Biochemist: An exposed tryptophan sits on a strand of this target, a YopX domain-containing protein from Spirochaetales, with a 71-residue minibinder modelled against it.

The target is: MNEIIEMKTPDKSYSKSECLKYQGVTVFNDVSQKPCDGQYMVSDTIVRFRNGLLHGGKAPDGLDIPAYETETGHTEYFENGFLHRVNGPAVISDWGDWEEWWNEGELILIRARSSLKTELEKKENS

The starting binder is: DEIERIIRLARELAEERGQDDPRSVVRYVARYLFEDGDEETLAEAAEMLKEQYDEVPDYADRLFAEFLRQR

In silico complex, binder last:
């Protein structure tokens, strides 16, 4: 990446869960008062917007860019504020053990590679 | 209550894995119930999660409905 990716210092008062609570929500930059545009870092999470809407777009080589990605590798793909991905899952969690397919804000398919029952019950017993 | 226990375990796992998004708790509850949760159990879990987290009602409803459809 040869361009500066940051457009502003992340707003610590900004709640990323609020902007993900309802798809299609326009988010505004606190300083400029304009719709957020570009890439922001919020509490170890990279969040990408176009015209105030969550949106990752595509890299020059055609690869999908997530609109939401955490330090631990959880990723989500949005197009114009809605969860969406054509050629793969739109939500990838726990290193691929959990995947969700979304089309224009509608959930189509869930894939879970494990129930986590053993792991969760071991945790309780320790 | 069994569902309360499952939600507590899911919350603890989310914290251990550094996930501060309430939707992660919903996902871990769904994963716990993946193989043997019946419709009534899933409905009760969804209601309890929506009561505890303002951020998840739409997500929880969609996730558990799709989960039931796939079984």
């Amino acid at each position: 990446m040869n361009e500066i990716i940051e457009m502003k210092t992340p707003d610590k008062s900004y709640s990323k869960s609020e902007c993900l609570k309802y798809q299609g929500v326009t988010v505004f930059n606190d300083v400029s008062q304009k719709p957020c545009d570009g890439q922001y870092m919020v509490s170890d999470t990279i969040v990408r917007f176009r015209n105030g809407l969550l949106h990752g777009g595509k890299a020059p080589d055609g690869l999908d860019i997530p609109a939401y990605e955490t330090e631990t590798g959880h990723t989500e793909y949005f197009e114009n504020g809605f969860l969406h991905r054509v050629n793969g899952p739109a939500v990838i969690s726990d290193w691929g053990d959990w995947e969700e397919w979304w089309n224009e804000g509608e959930l189509i398919l869930i894939r879970a590679r494990s129930s986590l029952k053993t792991e969760l019950e071991k945790k309780e017993n320790s | 209550d069994e569902i309360e226990r499952i939600i507590r375990l899911a919350r603890e796992l989310a914290e251990e894995r550094g996930q501060d998004d309430p939707r992660s708790v919903v996902r871990y509850v769904a994963r716990y119930l993946f193989e043997d949760g019946d419709e009534e159990t899933l409905a009760e879990a969804a209601e309890m999660l929506k009561e505890q987290y303002d951020e998840v009602p739409d997500y929880a409803d969609r996730l558990f409905a799709e989960f039931l459809r796939q079984r």

Structural biologist: That is the target's Trp98. All structures and outcomes here are computed, with each change judged by a prediction of the interface and nothing measured. Each variant is compared with the parent, the best design so far.

Biochemist: What do the binder changes Asp20Trp and Tyr32Met do?

Structural biologist: Asp20, in a loop, pairs with the target's Lys16. Tyr32, in helix 2, lies against the target's Lys117 and Leu120 and hydrogen-bonds to Glu121 and the Ser115 backbone. The variant ranks far worse. The binder shifts, with Trp20 meeting the target's Ser17, Glu18 and Ser43 and Met32 finding no stable partner. Either lost anchor could be responsible.

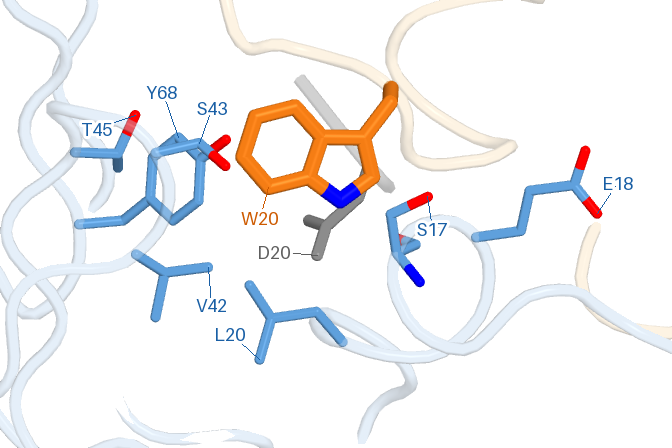
Asp20Trp near the target's Ser17, Glu18 and Ser43, with the old binder overlaid on the new pose, the old side chain gray, the new orange and target residues blue. Only one of the repeated predictions is pictured each time, with dashes for its possible hydrogen bonds; the text goes by what most predictions agree on, which may be fewer bonds.

Biochemist: And Ala30Ile with Arg31Tyr, in helix 2?

Structural biologist: Ala30 grazes the target's Trp98. Arg31 forms a salt bridge with the target's Asp94, hydrogen-bonds to Ser114 and rests against Trp98, Ser115 and Leu116. Predicted binding is much weaker. Ile30 makes no lasting contact, while Tyr31 reaches the target's Arg113 and Ser114 backbone. The binder's Tyr28 loses Asp94, so the added bulk may unseat the helix.

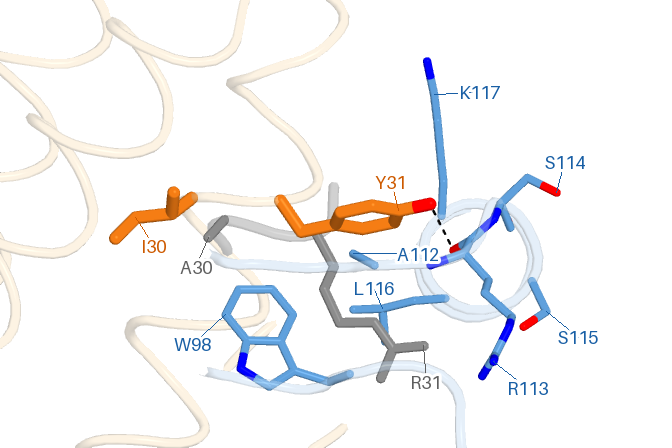
Arg31Tyr and Ala30Ile beside the target's Trp98 and Ala112 through Lys117.

Biochemist: What about Phe34Met with Glu66Gln?

Structural biologist: Phe34, in helix 2, touches the target's Ala112 and Ser115, and Glu66, in helix 4, lies along its Leu107, Leu109 and Ile110. This variant is predicted to bind more tightly and becomes the parent. Met34 keeps the same partners. Gln66 hydrogen-bonds to the target's Ile108 backbone, as the binder's Arg69 lets go of it. A neutral amide may suit this greasy strand better than a charge, though either change could supply the gain.

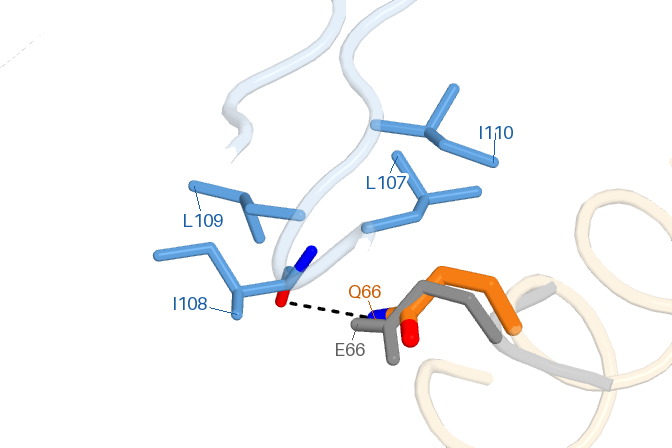
Glu66Gln along the target's Leu107 through Ile110.

Biochemist: How does Arg31His with Tyr32Val fare?

Structural biologist: Arg31 still bridges to the target's Asp94 and bonds to its Ser114 backbone, and Tyr32 bonds to its Glu121. The pair ranks worse. His31 rests against the target's Asp97, Trp98 and Leu116, and Val32 against Leu116, Lys117 and Leu120. Those polar links are gone, as is the hold of the binder's Tyr28 on Asp94, and packing alone apparently cannot compensate.

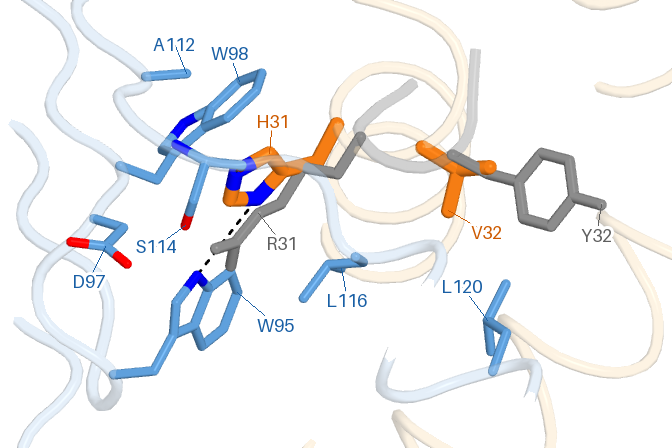
Arg31His and Tyr32Val near the target's Asp97, Trp98, Leu116 and Leu120.

Biochemist: Suppose helix 4 takes Arg62Lys and Arg69Lys.

Structural biologist: Arg62 leans on the target's Trp102, bonds to the Gly105 backbone and pairs with Glu106, while Arg69 only brushes its Leu107. The ranking is about the same, so the parent stays. Lys62 keeps Trp102 and Gly105 without the salt bridge, and Lys69 has no steady partner. Neither arginine seems essential.

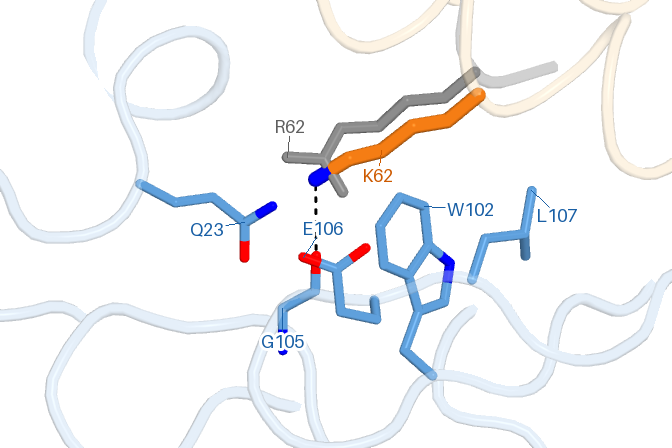
Arg62Lys beside the target's Trp102, Gly105 and Glu106.

Biochemist: And Leu9Phe with Ala30Val?

Structural biologist: Leu9, in helix 1, touches the target's Glu124, and Ala30 has no consistent contact. Predicted binding is essentially unchanged, and neither change is kept. Phe9 spreads over the target's Leu116, Glu119, Leu120 and Lys123, and Val30 reaches its Trp98. However, the binder's Arg5 and Arg8 lose salt bridges to Glu121 and Glu124, perhaps cancelling the extra packing.

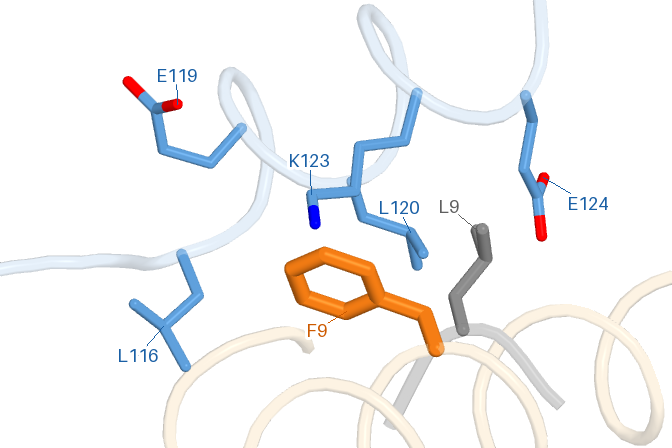
Leu9Phe against the target's Leu116, Glu119, Leu120 and Lys123.

Biochemist: What if Arg62Lys comes with Gln66Ala?

Structural biologist: Arg62 holds the target's Trp102, Gly105 and Glu106, and Gln66 has its bond to the Ile108 backbone. The result is a poorer predicted binder. Lys62 retains all those partners, but Ala66 touches only the target's Leu107 and Ile110. Since Lys62 is tolerated alongside Lys69, losing the glutamine is the likelier cause.

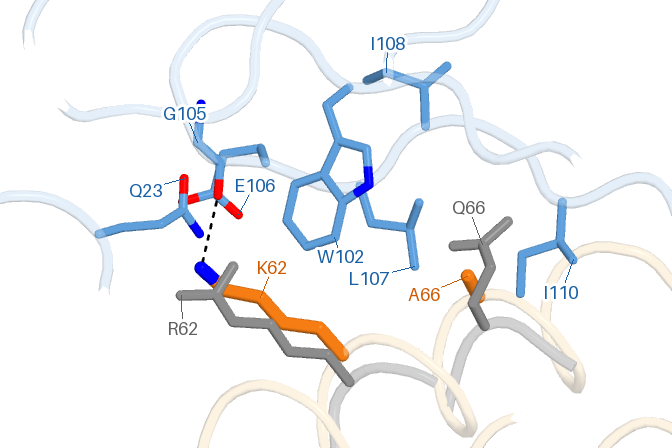
Arg62Lys and Gln66Ala along the target's Trp102 and Gly105 through Ile108, with Ile110.

Biochemist: How about Arg31Leu with Gln66Ile?

Structural biologist: Both old residues combine packing with a bond to the target's backbone, Arg31 at Ser114 and Gln66 at Ile108. By the model, this variant is far less likely to bind. Leu31 still meets the target's Trp98 and Leu116, and Ile66 its Leu107, Ile108 and Ile110. Neither side chain can hydrogen-bond, and the Asp94 salt bridge goes too, which suggests that hydrophobic contact alone is insufficient here.

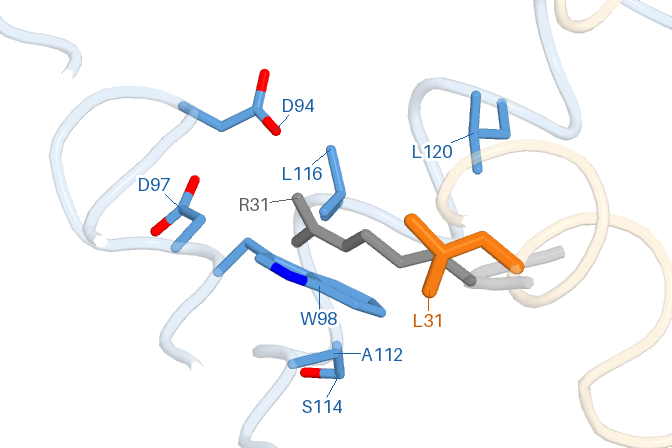
Arg31Leu near the target's Asp94, Trp98, Ser114 and Leu116.

Biochemist: What happens with Glu16Asn and Leu63Ala?

Structural biologist: Glu16, in helix 1, pairs with the target's Lys123, and Leu63, in helix 4, sits against its Trp98 and Ile110. The variant is predicted to bind far worse. Asn16 hardly reaches Lys123, and Ala63 only skims Ile110. A gap beside the tryptophan is a plausible cost, but so is the missing charge pair.

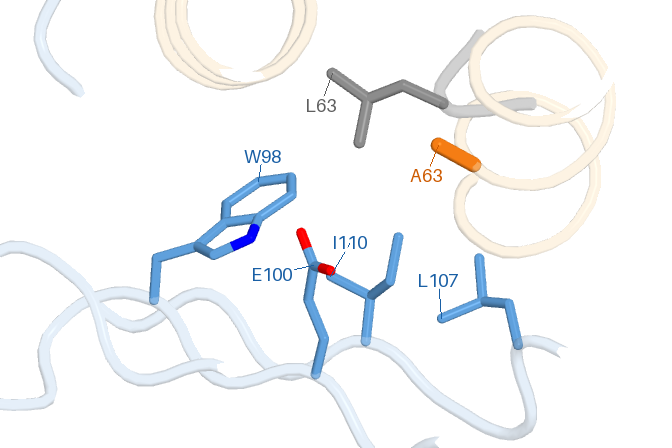
Leu63Ala facing the target's Trp98 and Ile110.

Biochemist: And Leu9Gln with Arg23Asn?

Structural biologist: Leu9 contacts the target's Glu124, and Arg23, in helix 2, forms a salt bridge with its Glu76. Together they rank worse. Gln9 meets the target's Lys123 and bonds to the Leu120 backbone, while Asn23 just grazes Glu18 and Cys19. Losing the Glu76 pair may matter, although the changes are not separated.

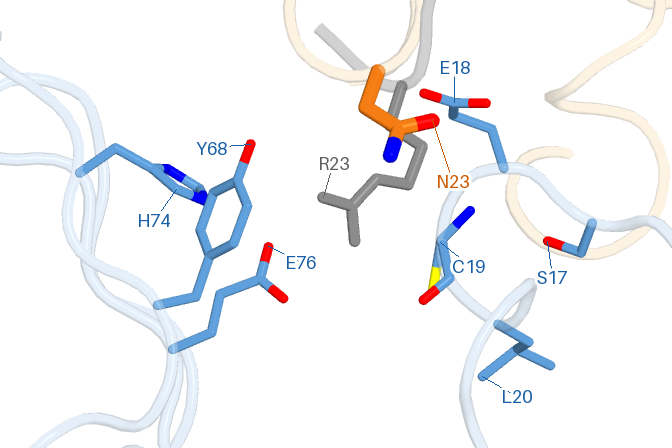
Arg23Asn near the target's Glu18, Cys19 and Glu76.

Biochemist: What does Arg31Tyr do alongside Tyr59Arg?

Structural biologist: Arg31 links the target's Asp94 and Ser114. Tyr59, in helix 4, lies on the target's Trp102 and hydrogen-bonds to Glu100. This is a much poorer predicted binder. Tyr31 again bonds to the target's Arg113 and Ser114 backbone, and Arg59 keeps Trp102 but trades Glu100 for Glu76. Both variants with Tyr31 fall steeply, so that ring is suspect despite its broad contact, though it never appears alone.

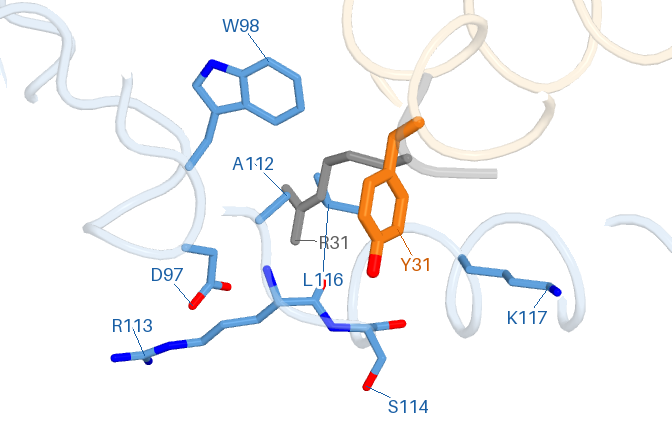
Arg31Tyr beside the target's Trp98, Arg113, Ser114 and Leu116.

Biochemist: How do Arg23Trp and Tyr28Leu compare with the parent?

Structural biologist: Arg23 pairs with the target's Glu76, and Tyr28, in helix 2, touches its Leu116 and hydrogen-bonds to Asp94. The variant is predicted to bind more weakly. Trp23 lies against the target's Ser17, Glu18 and Lys21, and Leu28 keeps only Leu116. Both acidic residues lose a polar partner, which probably outweighs the new packing.

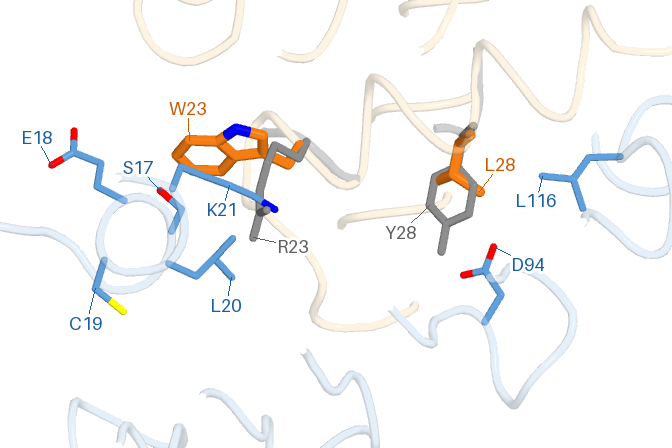
Arg23Trp and Tyr28Leu with the target's Ser17, Glu18, Lys21, Asp94 and Leu116.

Biochemist: And Glu35Tyr with Asp36Tyr, in the loop after helix 2?

Structural biologist: Glu35 touches the target's Ser115, and Asp36 forms a salt bridge with its Lys117. The model makes this variant less likely to bind. The tyrosines keep those partners, with Tyr36 hydrogen-bonding to Lys117. A neutral ring may be a poor substitute for a carboxylate beside that lysine.

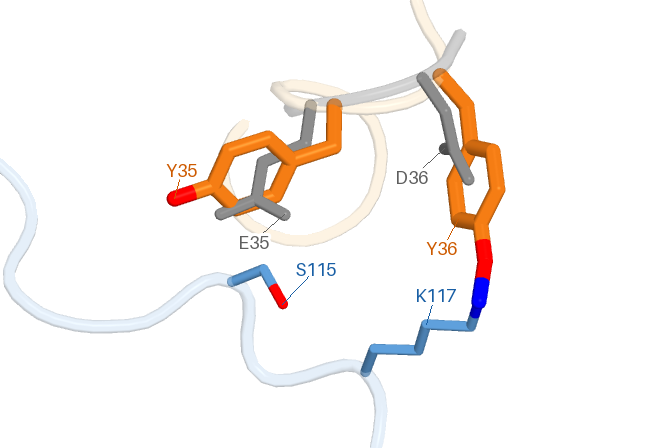
Asp36Tyr and Glu35Tyr beside the target's Ser115 and Lys117.

Biochemist: What about Met34Glu with Asp54Asn?

Structural biologist: Met34 rests against the target's Ala112 and Ser115, while Asp54, in a loop, scarcely reaches its Lys21. The variant ranks worse. Neither new residue holds a contact. Since phenylalanine and methionine both settle against Ala112, a charge at 34 is the likelier problem.

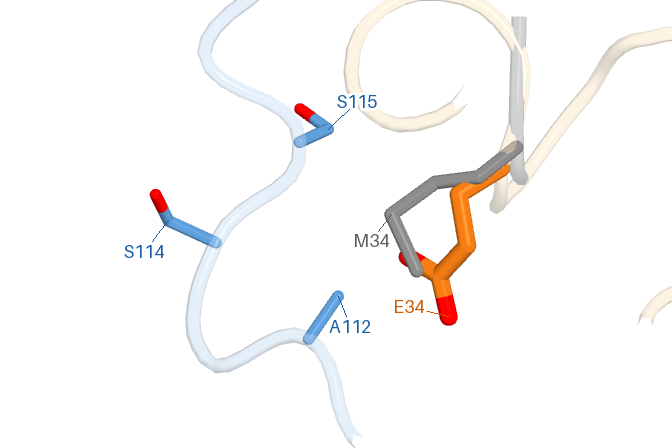
Met34Glu near the target's Ala112, Ser114 and Ser115.

Biochemist: What comes of Arg31His with Phe67Leu?

Structural biologist: Arg31 has its links to the target's Asp94 and Ser114, and Phe67, in helix 4, makes only glancing contact with its Ile110. This one is predicted to bind better and becomes the parent. His31 fits against the target's Trp98, Ala112 and Leu116 and keeps the Ser114 backbone bond, while Leu67 settles onto Ile110. So the salt bridge from 31 appears dispensable. The earlier loss with His31 may reflect Val32, or Leu67 may be supplying the gain here.

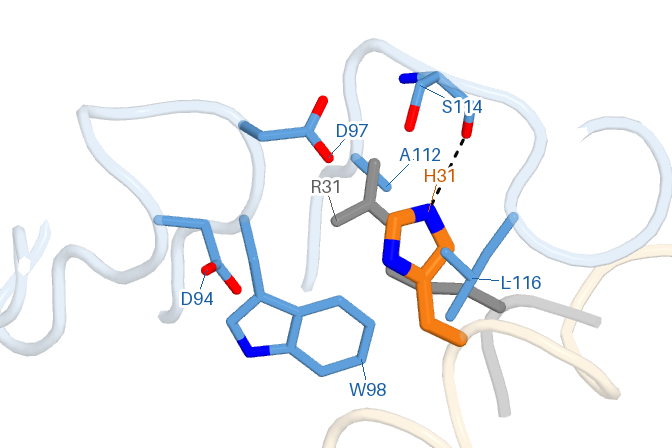
Arg31His among the target's Trp98, Ala112, Ser114 and Leu116.

Biochemist: And Arg27Ala with Leu63Met?

Structural biologist: Arg27, in helix 2, and Leu63 both lie against the target's Trp98, with Leu63 also on Ile110. The variant ranks far worse. Ala27 still touches Trp98, and Met63 keeps its partners and adds the target's Glu100 and Leu107. The binder's Arg17 loses its salt bridge to Asp94, but the contacts do not readily explain so large a drop.

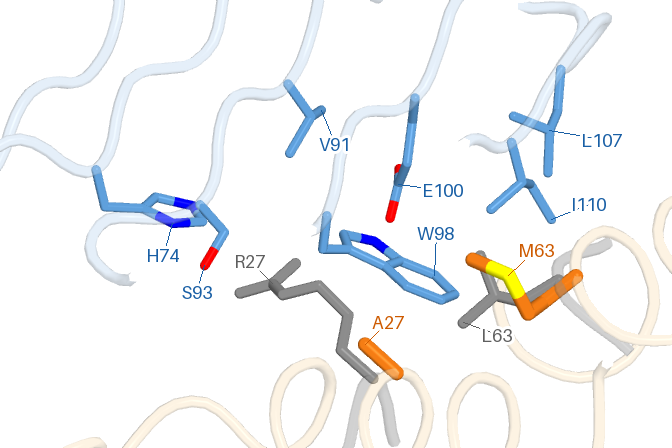
Leu63Met and Arg27Ala around the target's Trp98, Glu100, Leu107 and Ile110.

Biochemist: Which design comes out best overall?

Structural biologist: The one carrying Arg31His, Phe34Met, Glu66Gln and Phe67Leu. It ranks far better than the start, and its predicted interface is confident.

Its sequence is: DEIERIIRLARELAEERGQDDPRSVVRYVAHYLMEDGDEETLAEAAEMLKEQYDEVPDYADRLFAQLLRQR

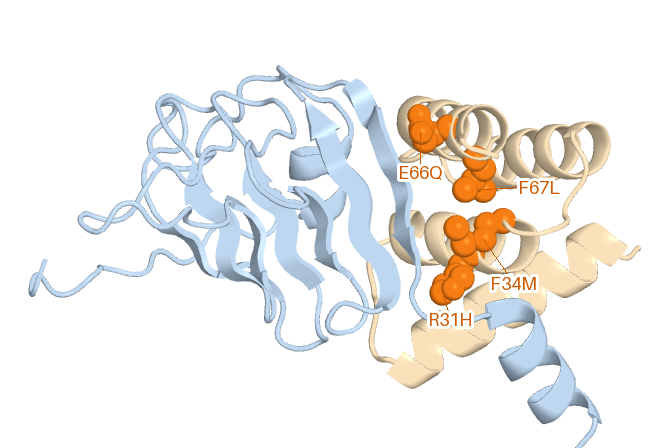
The final complex, with the target pale blue, the binder pale orange and side chains that differ from the start as orange spheres.

Biochemist: So what does this target want from a binder?

Structural biologist: The predictions favor close packing around the target's Trp98 and Ile110, here from the binder's Arg27, His31, Leu63 and Leu67, with an uncharged residue such as Met34 on the target's Ala112. They also favor side chains that pack while bonding to the target's backbone: His31 to Ser114 and Gln66 to Ile108.

Around that center, the binder's Tyr28, Tyr32 and Tyr59 bond to the target's Asp94, Glu121 and Glu100. Opposite charges line the rim, with the binder's Glu16, Asp20, Arg23 and Asp36 facing the target's Lys123, Lys16, Glu76 and Lys117. Binder positions 9, 62 and 69 seem to tolerate conservative changes.

Because the changes come in pairs, each preference is an inference. The predictions argue against tyrosine or leucine at binder position 31, a charge at 34, replacing Leu63 or removing the amide at 66, and generally against giving up those hydrogen bonds and rim charge pairs merely for more packing.